# Editing a nanobody against a YgjP-like metallopeptidase domain

A histidine that begins an HExxH motif, the zinc-binding signature of many metallopeptidases, lies in the site studied here. The target is a YgjP-like metallopeptidase domain-containing protein from the Chryseobacterium group, possibly just one domain of it, and the binder is a nanobody. All structures and binding changes are computed, and none is confirmed by measurement.

Target sequence: MVIKWMEKRWGSCTRNGKITLNTELVKAPKVCIEYVMVHELCHLVIRNHTKDFYDLQAKIFPDWQKWKEKLEKTLA

Starting nanobody: EVQLVESGGGLVQTGDSLRLSCAASGSPIAYLNSAWFRQAPGKQRELVARVKSNGRTDYADFAKVRFTISRDTAKQTVYLQMSSLRPEDTAVYYCAVIDFGTPYWGQGTQVTVSS

In silico complex, binder last:
Amino acid sequence: MVIKWMEKRWGSCTRNGKITLNTELVKAPKVCIEYVMVHELCHLVIRNHTKDFYDLQAKIFPDWQKWKEKLEKTLA
Amino acid sequence: EVQLVESGGGLVQTGDSLRLSCAASGSPIAYLNSAWFRQAPGKQRELVARVKSNGRTDYADFAKVRFTISRDTAKQTVYLQMSSLRPEDTAVYYCAVIDFGTPYWGQGTQVTVSS
Repeated sequence: MVIKWMEKRWGSCTRNGKITLNTELVKAPKVCIEYVMVHELCHLVIRNHTKDFYDLQAKIFPDWQKWKEKLEKTLA
Repeated sequence: EVQLVESGGGLVQTGDSLRLSCAASGSPIAYLNSAWFRQAPGKQRELVARVKSNGRTDYADFAKVRFTISRDTAKQTVYLQMSSLRPEDTAVYYCAVIDFGTPYWGQGTQVTVSS
């Protein structure tokens, strides 16, 4: 059995605040899309995925890990 | 961005055990999916094992019995314990993580198993 490693970015945020979403998100439930949006908006405050970034994300969207896992299953 | 450095490879004999380590920096691996891949000469890179951020593991069929992926999130390290090594396990082993859908790769560590 061969297990493929998916190499797709879900979104991005520029220094100007332009947020780009992967078109494959159309397959996902609305809550998973909201998770991606919150993640990218957090980059307006904290650029890198440090502990502080995840603490901020969790403060805004406490169940983010549940929706990350759901998104991973949906896009797998 | 995430940086990954593999270590622990080397030359061993058939039947030996070997533990590979992958030191991660830049992001807490507790929130990332982590994996080991390998690439033998003339072959495509293939998944060996994966540990998801929730702690669940998946293994390629050839690895299910003989290899164990684990991690120490406090030390920011991902491990691959390899047992009962065979010559066909000879390959460059790569550590990888997925951070928000983006894969990051180490430079690899060579494992060579002699008969």

Numbering is sequential along each chain, not by an antibody scheme. Each design edits the running best, initially the starting nanobody, and is compared with it.

## 1. S27R

With S27R in CDR1, the predicted effect is strongly negative, and the edit is dropped. The binder's Ser27 rests against the target's His49 and hydrogen-bonds to its backbone. The arginine variant has no reliable pose, but so long a side chain may not fit there.

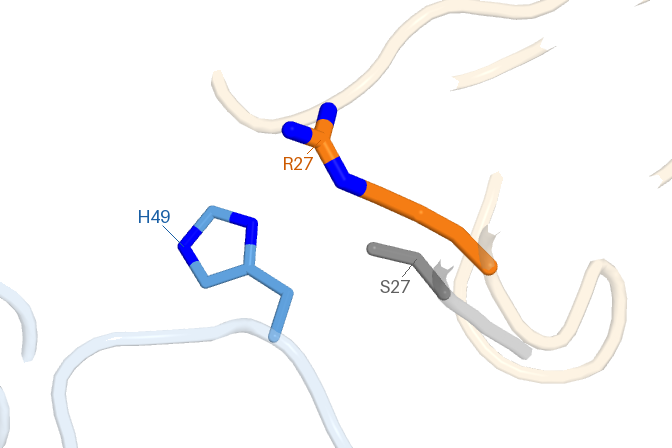
S27R beside target His49, with the old side chain gray, the new one orange and target residues blue. These views use one predicted model apiece and draw its polar contacts as dashes; some don't hold up in repeat predictions, and the text doesn't count them.

## 2. Y31D

Y31D, also in CDR1, is expected to give a much weaker binder and is discarded. The binder's Tyr31 lies against the target's helical residues Tyr54, Trp64 and Gln65. No dependable pose emerges with aspartate, which is probably too short and charged for this largely aromatic patch.

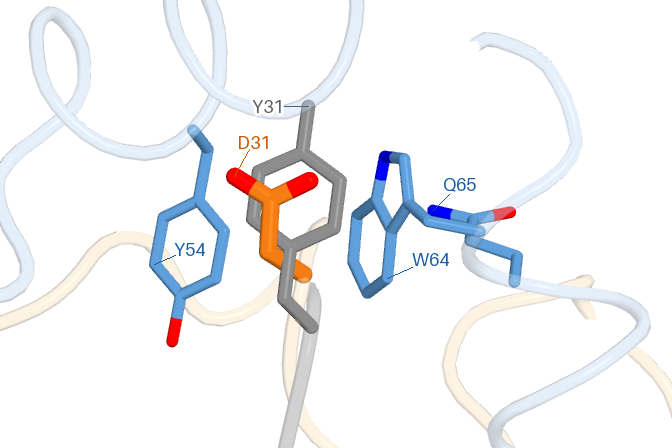
Y31D with target Tyr54, Trp64 and Gln65.

## 3. S27L

For S27L the predicted effect is negative, so serine stays. Leucine lacks the hydroxyl with which serine can reach the backbone of the target's His49, and adds bulk. Either could matter, though the variant's placement is uncertain.

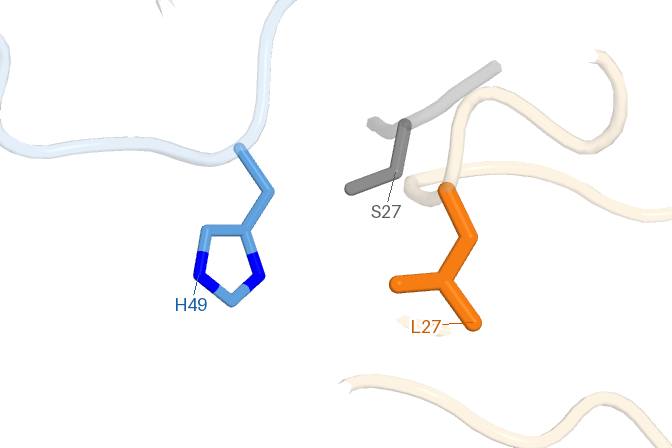
S27L next to target His49.

## 4. P28V, R50W and P103Y

Together, P28V in CDR1, R50W in CDR2 and P103Y in CDR3 have a roughly neutral predicted effect and are not kept. Valine retains proline's packing on the target's Thr50 and Tyr54 but loses Lys51. Neither new aromatic makes steady contact, whereas Arg50 grazes the target's Trp5 and Pro103 meets its Glu7. Elsewhere, a new hydrogen bond from binder Thr102 to the target's Lys8 backbone may offset the loss of Ser27's bond and some packing on Trp5.

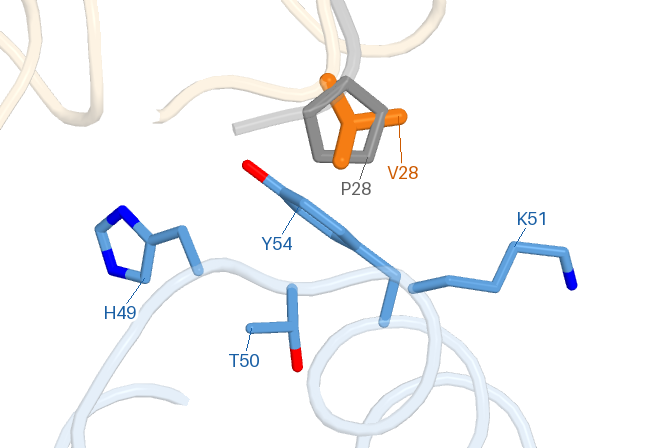
P28V with target His49, Thr50, Lys51 and Tyr54.

## 5. S53L

The design carrying S53L in CDR2 is expected to be a weaker binder and is set aside. The binder's Ser53 hydrogen-bonds to the target's Lys68. Leucine, whose pose is unresolved, plausibly gives up that bond without a useful replacement.

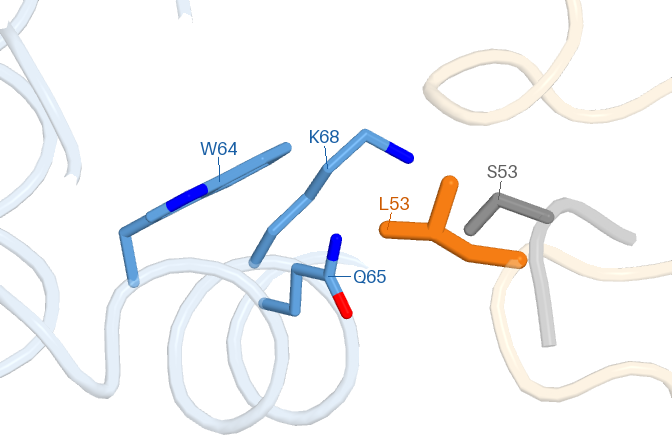
S53L near target Trp64, Gln65 and Lys68.

## 6. Y31L, N33K and S53D

Combining Y31L and N33K in CDR1 with S53D has a strongly negative predicted effect, and none is retained. The edits replace the ring on the target's Tyr54 and Trp64, and the hydrogen-bond partners of its Glu72 and Lys68. The new charges look complementary to those partners, but without a credible pose the cause remains open.

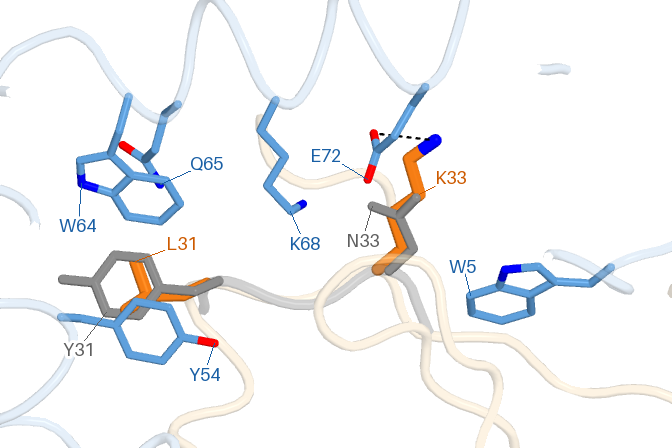
Y31L and N33K with target Trp5, Tyr54, Trp64, Gln65, Lys68 and Glu72.

## 7. N54K, I98V and D99H

N54K in CDR2, with I98V and D99H in CDR3, is expected to make a much weaker binder, so the running best stands. Originally, Asn54 hydrogen-bonds to the target's Glu69, Ile98 leans on its Trp5, and Asp99 hydrogen-bonds to its His49. Losing the polar pairings may be costly, but the variant cannot be placed reliably and the edits cannot be separated.

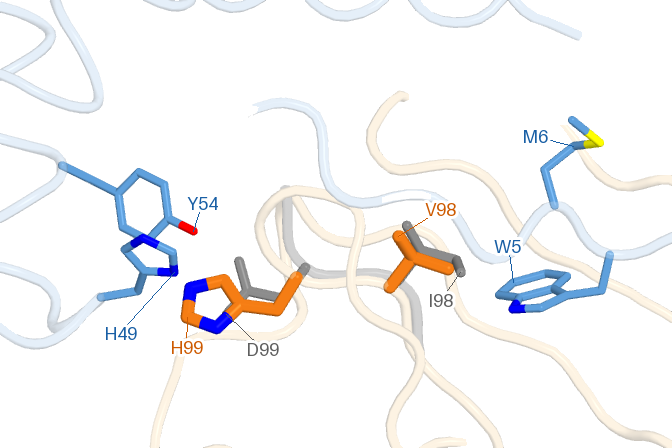
D99H and I98V, laid onto the earlier pose, with target Trp5, Met6, His49 and Tyr54.

## 8. S27T, S34D and V97I

The predicted effect of S27T and S34D in CDR1, plus V97I in CDR3, is negative, and all are dropped. Threonine keeps a hydroxyl but adds a methyl where serine meets the target's His49. The binder's Ser34 and Val97 only brush the target's Trp5. With the new pose in doubt, no single edit can be blamed.

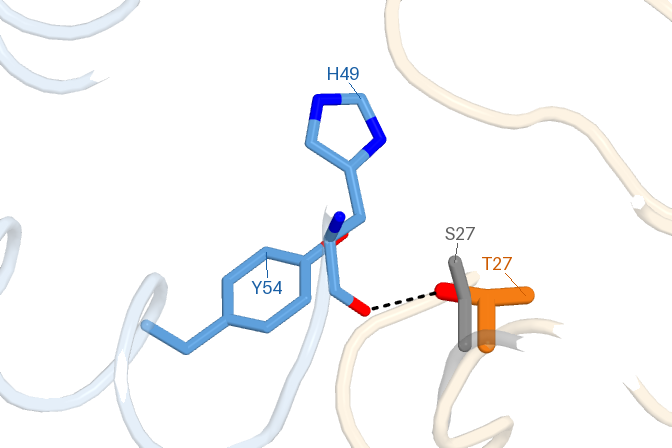
S27T with target His49 and Tyr54.

## 9. R50F

R50F alone yields what is expected to be a weaker binder, and arginine remains. The binder's Arg50 hardly reaches the target's Trp5, and phenylalanine gives no trustworthy pose, so the contacts do not explain the result.

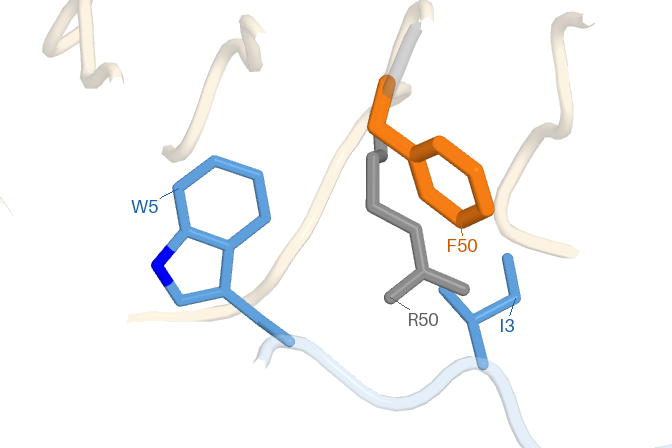
R50F near target Ile3 and Trp5.

## 10. F100W

For F100W in CDR3 the predicted effect is positive, and this design becomes the running best. Phenylalanine sits among the target's Trp10, Gly11, Tyr35, Val36 and the motif histidine, His39. Tryptophan fills the same pocket, extends to Arg9 and His49, and hydrogen-bonds to Glu40 and the Gly11 backbone, while its own backbone bonds to Arg9.

The larger ring and its NH donor probably suit a pocket both aromatic and polar. Elsewhere, binder Thr102 gains a bond to Arg9, while Asn33 loses its bond to Glu72 and framework Leu47 leaves the target's Ile3.

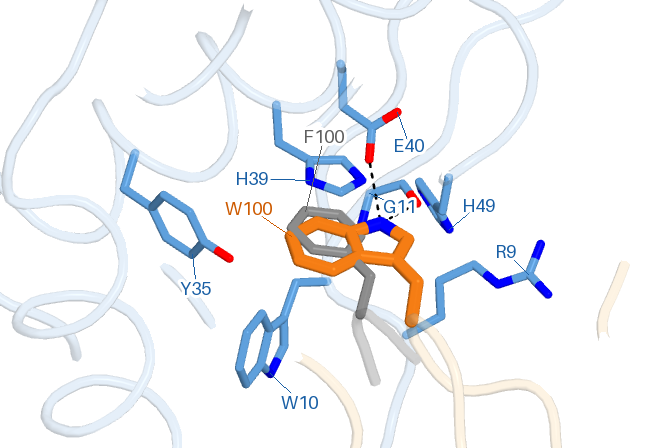
F100W among target Arg9, Trp10, Gly11, Tyr35, His39, Glu40 and His49.

## 11. S53W and I98V

With S53W and I98V, the nanobody is expected to be a stronger binder, and both edits are carried forward. Where serine bonds to the target's Lys68, tryptophan spreads across Gln65, Lys68, Glu69 and Glu72 on a helix face and hydrogen-bonds to Glu72. Valine keeps isoleucine's contacts with the target's Trp5, Met6 and Glu7.

A broad ring with a donor may offer what leucine cannot at position 53, although the edits are not tested apart.

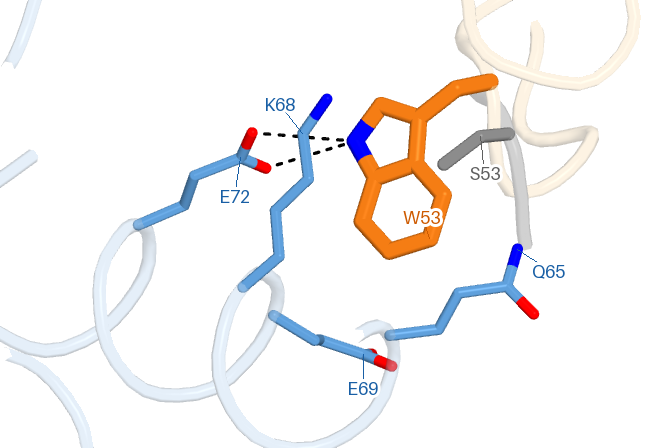
S53W against target Gln65, Lys68, Glu69 and Glu72.

## 12. P28Y, A30R and N33D

The CDR1 edits P28Y, A30R and N33D have a positive predicted effect and all enter the running best. Like proline, tyrosine lies on the target's Thr50, Lys51 and Tyr54. It also forms a main-chain hydrogen bond with His49, plausibly through the amide NH that proline lacks, while binder Ser27 loses its own bond there. Neither Arg30 nor Asp33 holds a steady contact, and the residues they replace touch little or nothing. Tyrosine is therefore the likeliest contributor, though it is not isolated.

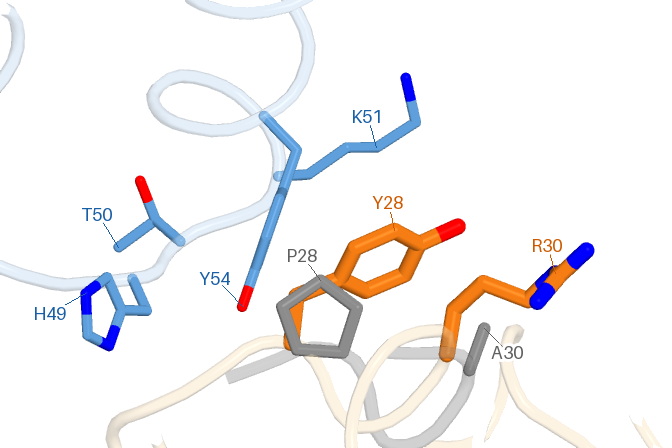
P28Y and A30R with target His49, Thr50, Lys51 and Tyr54.

## 13. Y28W and Y31E

Pairing Y28W with Y31E is expected to give a weaker binder, so both tyrosines stay. Tryptophan reproduces Tyr28's contacts. Glutamate still touches the target's Tyr54 and Trp64 and hydrogen-bonds to Gln65 and, through its backbone, Lys68. These bonds may not repay replacing a ring with a charge, though tryptophan's bulk could also contribute.

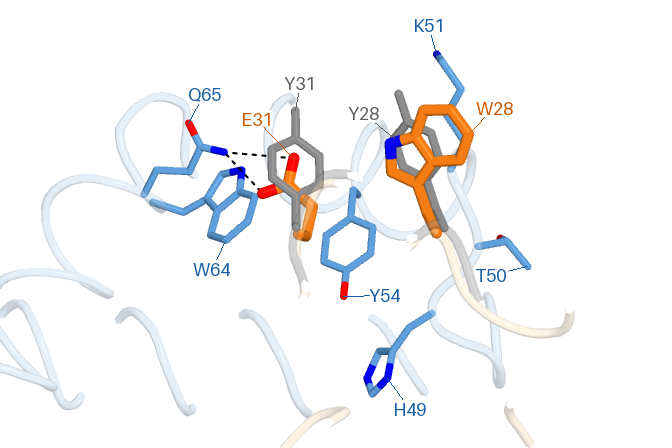
Y28W and Y31E with target His49, Thr50, Lys51, Tyr54, Trp64 and Gln65.

## 14. S27D

The predicted effect of S27D is strongly negative, and it is rejected. Serine touches the target's His49, whereas aspartate meets Lys51 in a shifted pose. Binder Tyr28 loses its main-chain bond and its packing on Thr50 and Lys51, which Tyr31's new bonds to the target's Asp55 and Gln65 apparently cannot offset. Serine's small size may be what lets this loop seat properly.

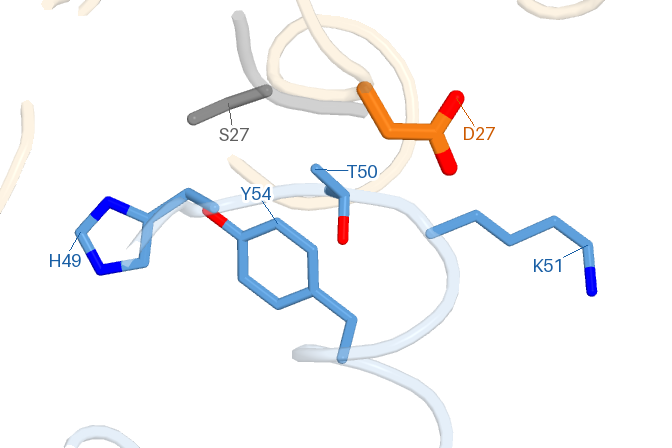
S27D, with the old binder laid onto the new pose, near target His49, Thr50, Lys51 and Tyr54.

## 15. Y28K

Y28K is expected to produce a much weaker binder and is not adopted. Lysine keeps the main-chain bond to the target's His49 and touches the same residues, so the contacts alone do not explain the drop. A flexible, positive side chain may be a poor substitute for a ring beside the target's Lys51.

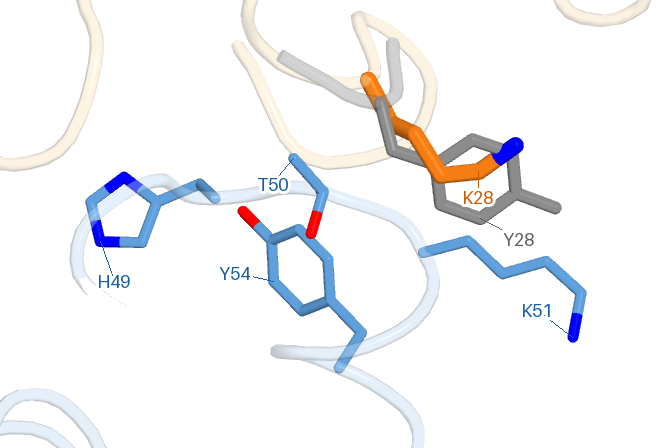
Y28K with target His49, Thr50, Lys51 and Tyr54.

## 16. Y28F and Y31H

For Y28F with Y31H the predicted effect is about neutral, leaving the running best unchanged. Phenylalanine preserves Tyr28's contacts, suggesting that the hydroxyl is dispensable. Histidine keeps a ring on the target's Tyr54 and Trp64, losing Gln65 but gaining a bond from its backbone to Lys68.

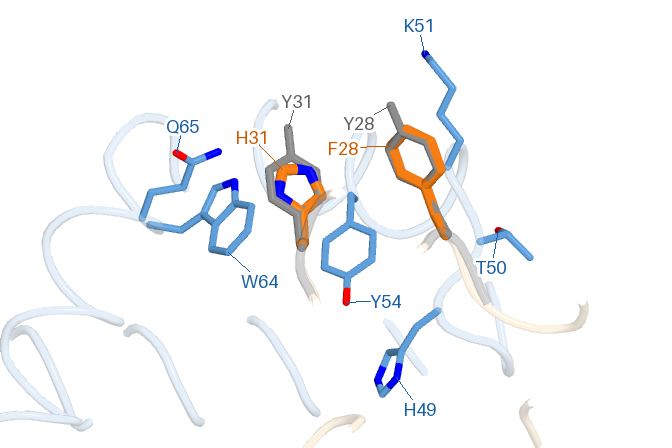
Y28F and Y31H with target His49, Thr50, Lys51, Tyr54, Trp64 and Gln65.

## 17. Y28A, W53S and V98S

With Y28A, W53S and V98S the predicted effect is strongly negative, and none is kept. Alanine retains the main-chain bond and touches the target's Thr50, but loses Lys51 and Tyr54. Ser53 merely skims Lys68, abandoning the helix face that tryptophan covers. Ser98 meets the target's Trp5, where valine by now has no steady contact. Losing both large rings probably dominates.

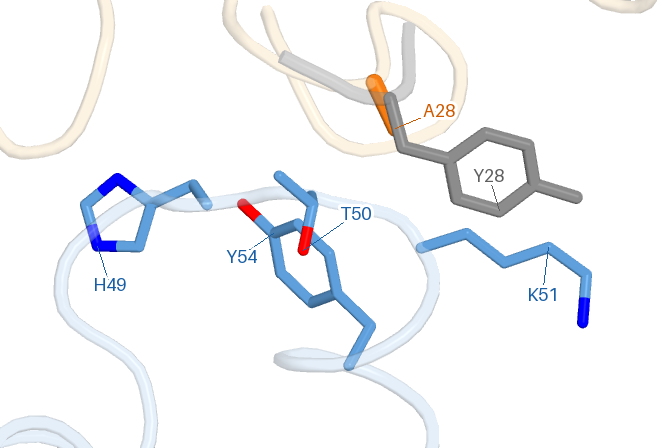
Y28A with target His49, Thr50, Lys51 and Tyr54.

## What the target wants from a binder

The best overall is design 12, carrying P28Y, A30R, N33D, S53W, I98V and F100W. It has a confidently modelled interface and is expected to be a much stronger binder than the start.

Final nanobody: EVQLVESGGGLVQTGDSLRLSCAASGSYIRYLDSAWFRQAPGKQRELVARVKWNGRTDYADFAKVRFTISRDTAKQTVYLQMSSLRPEDTAVYYCAVVDWGTPYWGQGTQVTVSS

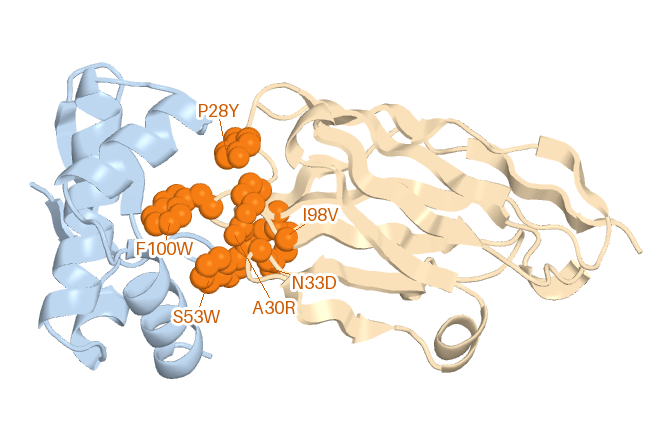
The final complex, with the target pale blue, the binder pale orange and side chains that differ from the start as orange spheres.

The predictions favor an interface carried by aromatic rings. Tryptophan at binder position 100, the only gain traced to a single edit, fills the pocket at the target's Trp10, Tyr35 and His39 and bonds to Glu40. Tryptophan at 53 covers the helix from Gln65 to Glu72. Position 28 suits tyrosine or phenylalanine over the target's Thr50, Lys51 and Tyr54, and position 31 suits tyrosine, or perhaps histidine, against its Tyr54 and Trp64.

Around these rings, the binder's Ser27 and Asp99 flank the target's His49, and Thr102 bonds to its Arg9. The predictions argue against anything larger than serine at 27, lysine at 28, acidic residues at 31, phenylalanine at 50 and leucine at 53.